The target was ribosomal-protein-alanine N-acetyltransferase from Insolitispirillum peregrinum. Its binding site lay mainly across a set of β-strands and neighbouring loops. All structures and outcomes described here were computed, and none was measured.

Target sequence: MAGNFVPMSPMTDADQTPDQTIATTAHAPLLAAIHGEAFADPWDSAAFVALLNDPTNSALLFAQDGEPVGFILCRLVLDEAEIITIATRPCCQRQGWGRRMITSMTASLRAGGAATLFLEVADDNSAAQALYEQGGFQTVGRRKGYYPPHHAGERARDALVMSLAL

Starting minibinder, 78 residues: MRLLDELELIGNPGLSKIEIWQDDDGRLYLAYEYDGRRYVYRYNPEDEDENMESVRDLPERDYRNIRRFLFRFKNRRR

Folding the sequences together gives this model.
Amino acid sequence: MAGNFVPMSPMTDADQTPDQTIATTAHAPLLAAIHGEAFADPWDSAAFVALLNDPTNSALLFAQDGEPVGFILCRLVLDEAEIITIATRPCCQRQGWGRRMITSMTASLRAGGAATLFLEVADDNSAAQALYEQGGFQTVGRRKGYYPPHHAGERARDALVMSLAL
Amino acid sequence: MRLLDELELIGNPGLSKIEIWQDDDGRLYLAYEYDGRRYVYRYNPEDEDENMESVRDLPERDYRNIRRFLFRFKNRRR
Repeated sequence: MAGNFVPMSPMTDADQTPDQTIATTAHAPLLAAIHGEAFADPWDSAAFVALLNDPTNSALLFAQDGEPVGFILCRLVLDEAEIITIATRPCCQRQGWGRRMITSMTASLRAGGAATLFLEVADDNSAAQALYEQGGFQTVGRRKGYYPPHHAGERARDALVMSLAL
Repeated sequence: MRLLDELELIGNPGLSKIEIWQDDDGRLYLAYEYDGRRYVYRYNPEDEDENMESVRDLPERDYRNIRRFLFRFKNRRR
């Protein structure tokens, strides 16, 4: 049986579906670049090296037609997972990649023994909240003033904590 | 004292709120509300085992909620 694999689908083009790759520290500069495109206060490559060196953390990198799309980075401790960050390049946003990345990571987390997945989302991000609720997430907490305001002089923004039973 | 971080738990039996406070000397405190009662302990960001000892008798779900909250406090902006 060793060395004899039957593909689940035709392997003629190897990557007929969008590519996903387990990110390693070699990908840290790429993750930082994607994060910098997606966030106003991005993390640098050294931060991603540190995150990826932690054995409780894992990340999936997504590409389409050889071009990076985004990534999702999670932490799993015992049977509880949390999304540390998720980023989609601006050129690829609003095309369902966030949901696809969560779905793929959820499968990996289940295989790793996760029973629950947590995330945090700004309370003024109604579109993301609706998407997560459609995916089965429910709100379980609120972190007051967790995010900086969009503009100077405005109030800090709360985060909703949401969970999904896996 | 100054409130540095707080999490309100929605629909959770027992544990309803977790907070980090700082006094004027810069010392940190972990506070939480359980069944309507408030508990306050010194918080040492460099010694998770000491911090979690203060909450070891809580139900496992609540212990895990506090552990997760403290991880996010230490790693804010992630």

The binder's first strand paired with the target's Val140–Lys144 segment, while its second helix lay against the target's acidic Glu80, Glu82 and Glu120. Each variant was compared with the working design, the best so far. Below, mutated residues belong to the binder and their contact partners to the target.

The first variant combined Leu9→Lys and Ile10→Thr. Leu9 only grazed Val140 and Gly141, whereas Ile10, just past the first strand, packed on both and made a backbone hydrogen bond to Val140. Predicted affinity decreased. Lys9 remained peripheral, and Thr10 kept the bond but lost Gly141, suggesting that the smaller, polar side chain covered this surface less well.

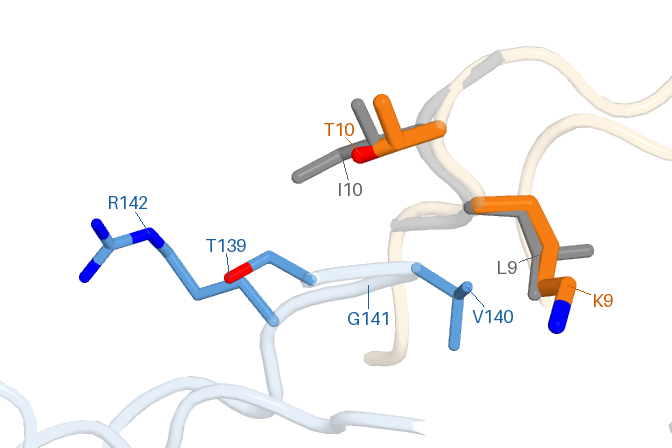
Ile10→Thr and Leu9→Lys beside target Val140 and Gly141, with old side chains gray, new ones orange and target residues blue. These views use one predicted model apiece and draw its polar contacts as dashes; the text goes by what most predictions agree on, which may be fewer bonds.

Arg68→Ser and Arg72→Met changed the second helix. Arg68 formed a salt bridge with Glu80 and packed on Phe118; Arg72 bridged to Glu82 and Glu120 and hydrogen-bonded to the Ile83 backbone. The modelled interface deteriorated. Ser68 hydrogen-bonded to Glu80, and Met72 packed on Phe118 and Val161. Binder Arg67 gained salt bridges to Asp79 and Glu80, but these apparently did not compensate.

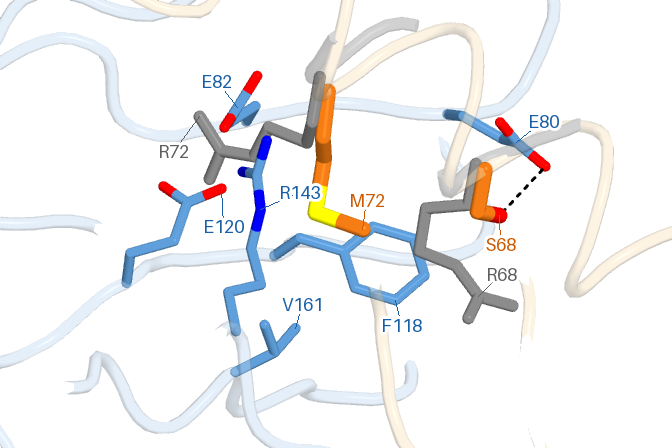
Arg72→Met and Arg68→Ser near target Glu80, Glu82 and Glu120, with the old binder laid onto the new pose.

Leu7→Asp replaced a strand residue packed on Gly141, Arg142 and Arg143, while Asp57→Glu altered a loop with no stable target contact. This variant was predicted to bind worse. Asp7 hydrogen-bonded to the Arg142 backbone but packed only on Arg143, and Glu57 made no lasting contact. Surface coverage at position 7 seemed to matter more than a charge opposite to the nearby arginines.

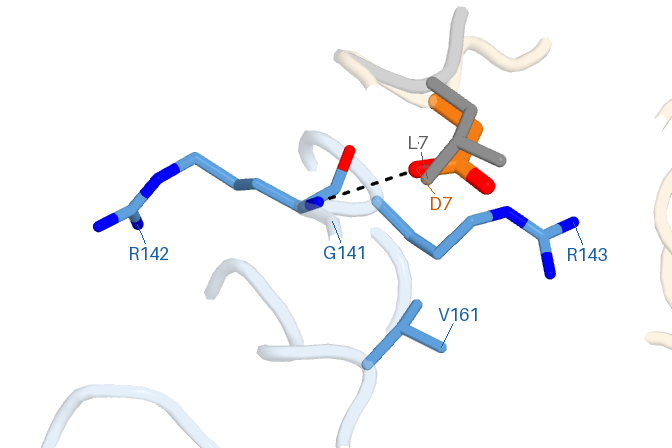
Leu7→Asp beside target Gly141, Arg142 and Arg143.

Glu6→Ile was paired with Arg72→Ile. Glu6 packed on Lys144 and shared a backbone hydrogen bond with it, and Arg72 engaged Glu82 and Glu120. Predicted affinity fell sharply. No reliable pose emerged, so new contacts could not be assigned, although a hydrocarbon side chain would plausibly suit those carboxylates poorly.

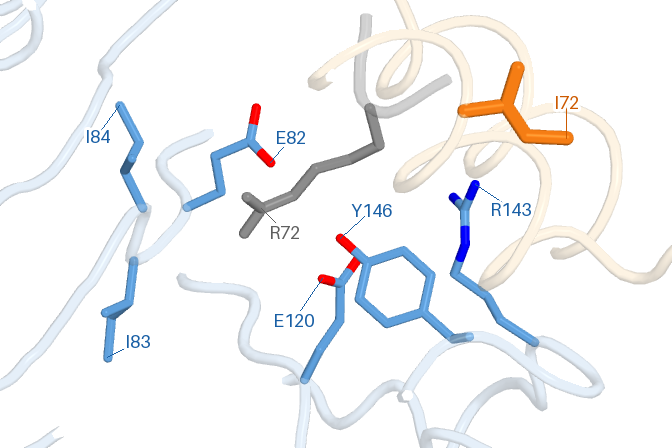
Arg72→Ile near target Glu82 and Glu120, with the variant laid onto the earlier design's pose.

Phe69→Ile and Phe71→Leu replaced helix aromatics that rested, respectively, on Arg143 and on Arg75 and Glu82. The modelled interface worsened. Ile69 lost steady contact, Leu71 only brushed Val77, and the salt bridge from binder Arg68 to Glu80 disappeared. Flat rings probably lay against these long charged side chains better than shorter, branched groups could.

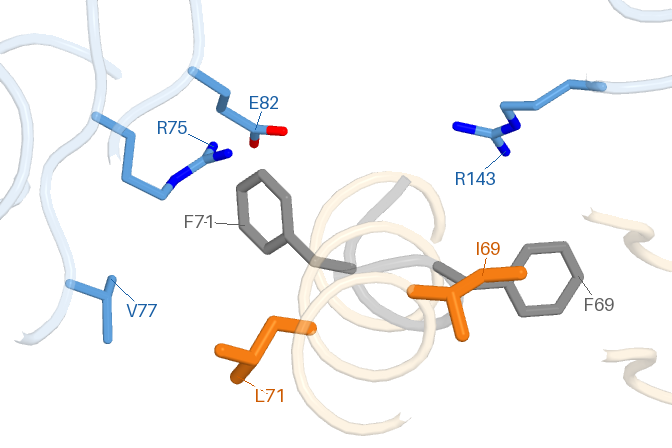
Phe71→Leu and Phe69→Ile near target Arg75, Glu82 and Arg143.

Leu7→Tyr changed the residue lying on Gly141–Arg143, and Asn75→Leu changed a helix position without steady contact. Predicted affinity increased greatly, and both mutations entered the working design. Tyr7 kept the earlier packing and reached Val161, Leu75 packed on Trp43 and Ile84, and binder Arg76 gained a hydrogen bond to the Tyr146 backbone. Broader nonpolar coverage likely helped, though the contributions could not be separated.

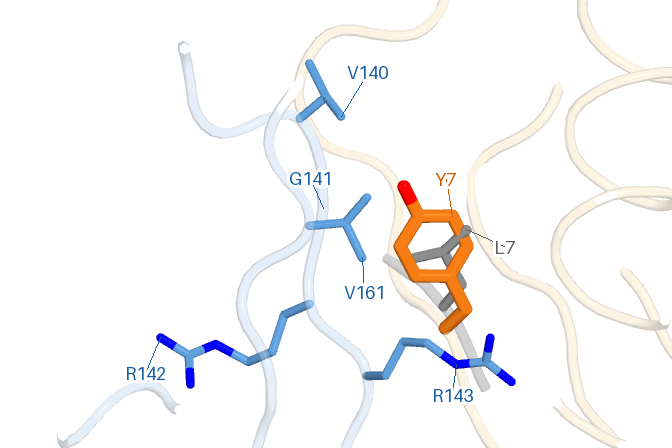
Leu7→Tyr beside target Gly141–Arg143 and Val161.

Glu6→Thr altered the strand residue paired with Lys144, and Arg64→Gln removed a helix charge that bridged to Asp79 and Glu80. Predicted affinity was essentially unchanged, and the working design was retained. Thr6 preserved the backbone bond and packing, Gln64 still packed on Glu80, and binder Arg67 reached Val77. Neither original charge appeared essential.

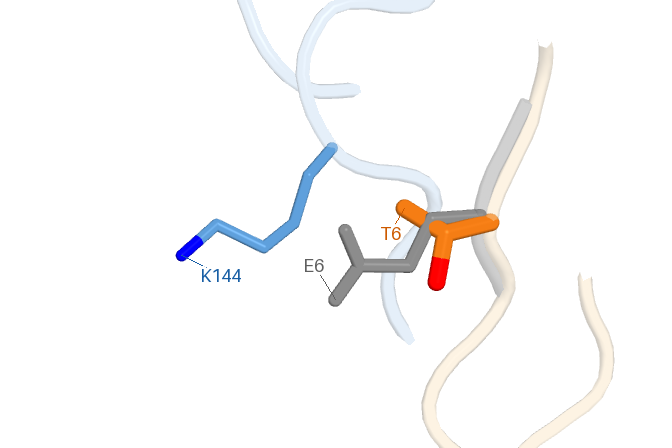
Glu6→Thr beside target Lys144.

Ile10→Gly removed the side chain covering Val140 and Gly141, while Arg72→Glu reversed the charge facing Glu82 and Glu120. The variant was predicted to bind far worse. Gly10 retained only its backbone bond. Glu72 hydrogen-bonded to Tyr146 but sat close to both target glutamates, so repulsion probably compounded the lost packing.

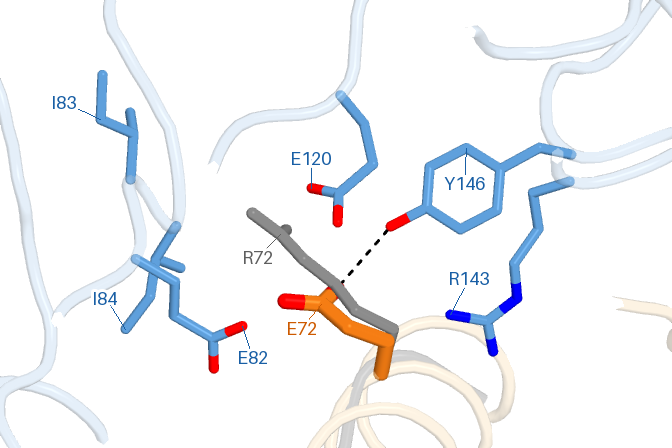
Arg72→Glu near target Glu82, Glu120 and Tyr146.

Glu8→Gln affected a strand residue bonded through its backbone to Arg142, and Leu75→Gln affected the packing on Trp43 and Ile84. The modelled interface deteriorated. Gln8 kept its bond, but Gln75 only skimmed Trp43 and Leu51, and binder Arg72 lost its bridge to Glu82. A polar amide seemed poorly matched to this hydrophobic patch.

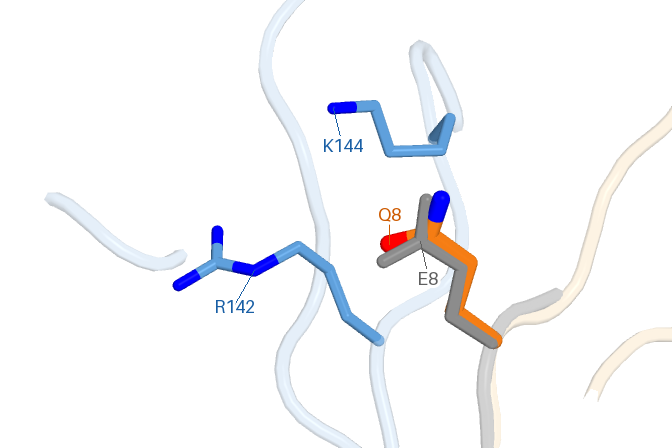
Glu8→Gln near target Arg142 and Lys144.

Tyr7→Trp enlarged the ring on Gly141–Arg143 and Val161, and Arg78→Val shortened the terminal residue packed on Trp43. Predicted affinity declined. Trp7 touched the same residues as tyrosine, Val78 shifted to Ala47, and binder Arg72 lost its packing on Ile84 and lay near the like-charged Arg143. The larger ring gained no partner, but the contacts did not single out a cause.

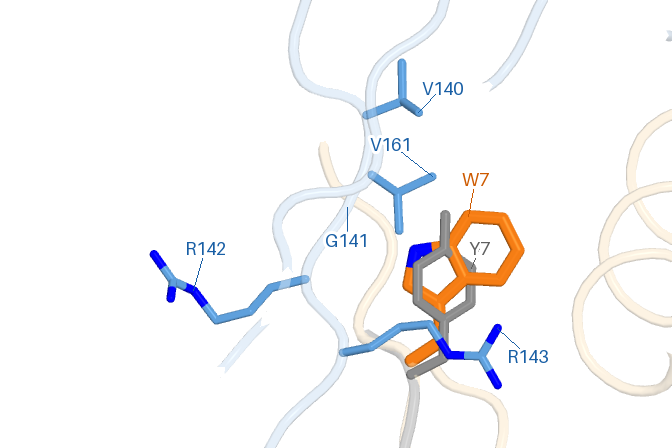
Tyr7→Trp beside target Gly141–Arg143 and Val161.

Glu6→Trp and Arg68→Lys replaced the partner of Lys144 and the residue contacting Glu80 and Phe118. A large decrease in predicted affinity followed. Both new residues preserved those interactions, and Lys68 added packing on Glu82, so the contacts left the result unexplained.

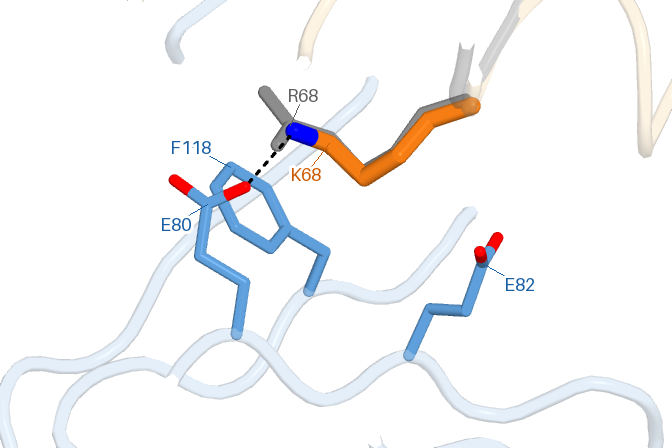
Arg68→Lys near target Glu80, Glu82 and Phe118.

Tyr7→Asn removed the ring spanning Gly141–Arg143 and Val161. It came with Phe69→Leu, at a residue that packed on Arg143 and bonded to it through the backbone. The pair was predicted to bind worse. Asn7 hydrogen-bonded to Arg143 but packed on nothing else, Leu69 kept only the packing, and binder Arg68 lost its bridge to Glu80. Reduced aromatic coverage was a likely cause.

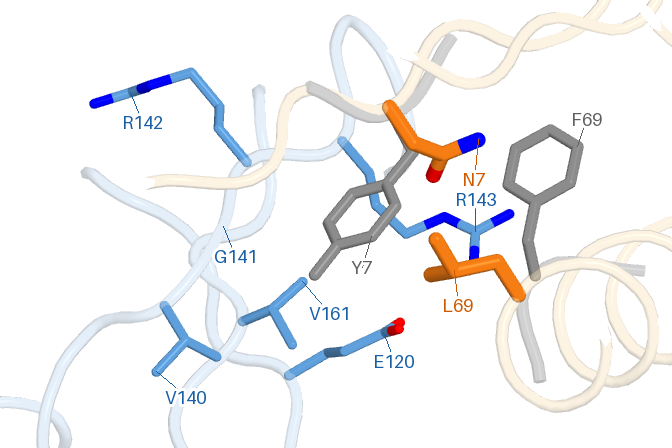
Tyr7→Asn and Phe69→Leu around target Arg143 and Val161.

Phe69→Ile was combined with Arg72→Leu, replacing the ring on Arg143 and the arginine that engaged Glu82, Ile83, Ile84 and Glu120. The modelled interface deteriorated severely. Ile69 had no stable partner, and Leu72 merely packed on Glu82. Binder Arg68 and Phe71 also lost contacts, suggesting that the disruption spread along the helix.

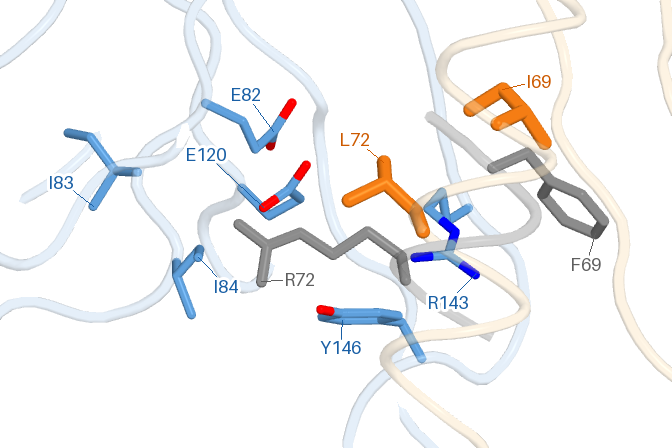
Arg72→Leu and Phe69→Ile near target Glu82, Glu120 and Arg143.

Arg68→Met and Arg76→Leu replaced helix arginines, one bridged to Glu80 and the other packed on Tyr146 and bonded to its backbone. Predicted affinity decreased. Met68 packed on Glu82 and Phe118, and Leu76 stayed on Tyr146, but neither could reproduce the polar interactions, which probably accounted for the decline.

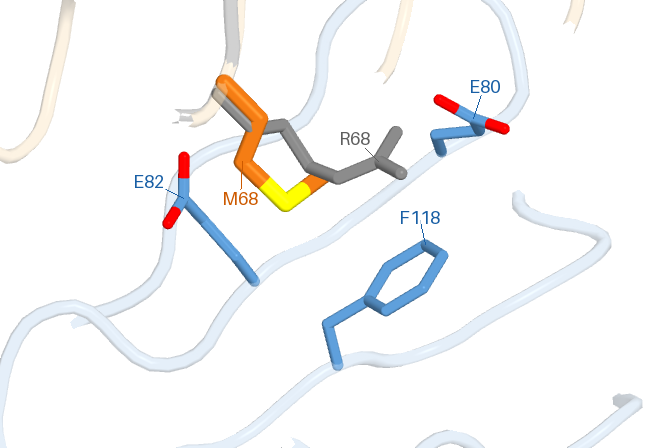
Arg68→Met near target Glu80, Glu82 and Phe118.

Arg64→Gly removed the side chain bridging to Asp79 and Glu80, and Arg76→His changed the residue against Tyr146. The modelled interface improved, and both mutations were carried forward. Gly64 scarcely contacted Glu80, while His76 both packed on Tyr146 and hydrogen-bonded to it. Binder Arg67 reached Val77, and Leu75 reached Leu51. A compact polar ring may have suited Tyr146, although neither mutation was tested alone.

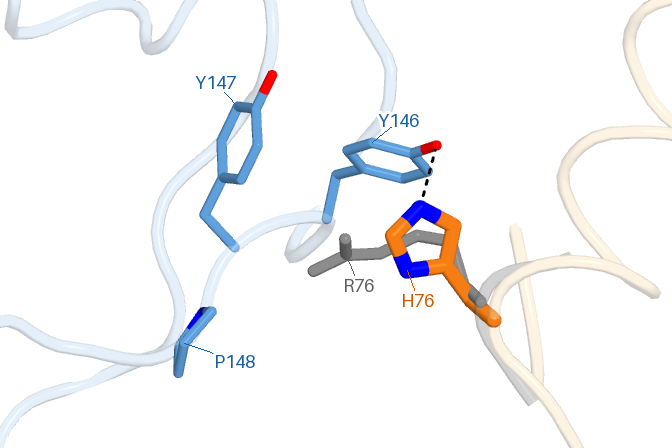
Arg76→His beside target Tyr146, Tyr147 and Pro148.

Asp5→Trp replaced a strand residue salt-bridged to Arg143, and Tyr7→Trp enlarged the ring on Gly141–Arg143 and Val161. This variant was predicted to bind much worse. Trp5 packed on Tyr146 instead, and Trp7 added no partner. Binder Phe69 and His76 lost their hydrogen bonds, and Leu75 left Leu51. The missing salt bridge and added bulk may both have unsettled the helix.

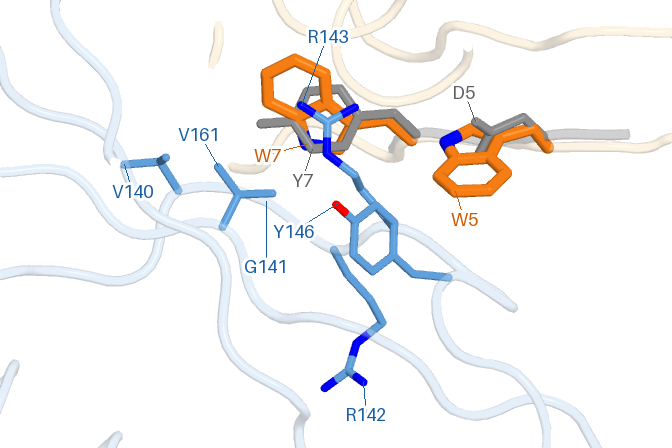
Tyr7→Trp and Asp5→Trp near target Arg143, Tyr146 and Val161.

Glu19→Gln changed a second-strand residue without steady contact. Arg72→Ser shortened a side chain that bridged to Glu82 and Glu120, bonded to the Ile83 and Ile84 backbones, and packed against neighbours including Arg143 and Tyr146. Predicted affinity stayed about level, and neither mutation was adopted. Gln19 made no stable contact, and Ser72 only hydrogen-bonded to Arg143. The contacts did not explain this tolerance, but a small polar residue may have avoided the mismatch of a hydrophobic or acidic one.

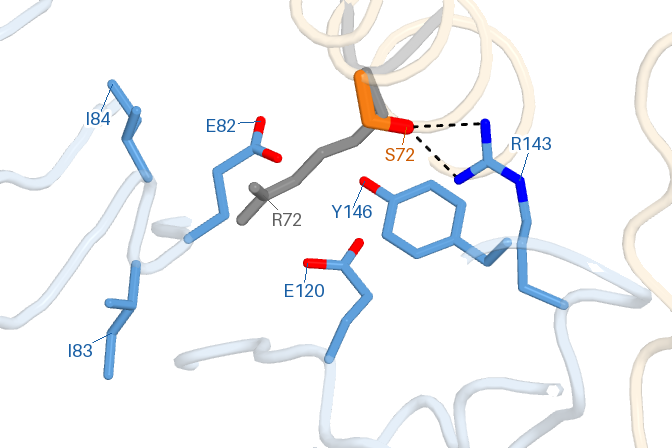
Arg72→Ser near target Glu82, Glu120 and Arg143.

The best design carried Leu7→Tyr, Arg64→Gly, Asn75→Leu and Arg76→His. It had a confidently modelled interface and was predicted to bind far better than the starting design.

Final sequence: MRLLDEYELIGNPGLSKIEIWQDDDGRLYLAYEYDGRRYVYRYNPEDEDENMESVRDLPERDYGNIRRFLFRFKLHRR

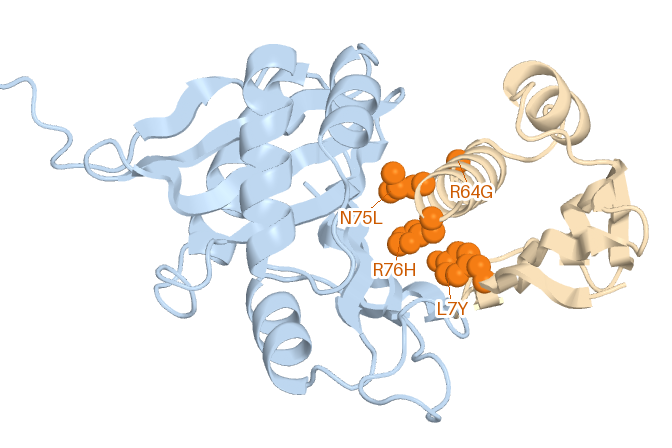
The whole final complex, with the target pale blue, the binder pale orange and side chains that differ from the start shown as orange spheres.

Because mutations came in pairs, preferences at single positions remained inferences. Along the target's Val140–Lys144 segment, the predictions favored backbone pairing through binder positions 6, 8 and 10, with Asp5 opposite target Arg143 and a hydrophobic Ile10 over Val140 and Gly141. Position 7 did best with tyrosine reaching target Val161. Variants with small polar residues there, or tryptophan at positions 5, 6 or 7, fared worse.

On the binder's helix, the predictions favored Arg68 against target Glu80, and aromatic Phe69 and Phe71 against target Arg143 and Arg75. They also favored a nonpolar Leu75 on target Trp43 and Leu51, and a polar ring, His76, on target Tyr146, while the charge at position 64 was dispensable. Position 72, facing target Glu82 and Glu120, accepted arginine or, in the final background, serine; hydrophobic and acidic side chains were the ones to avoid there.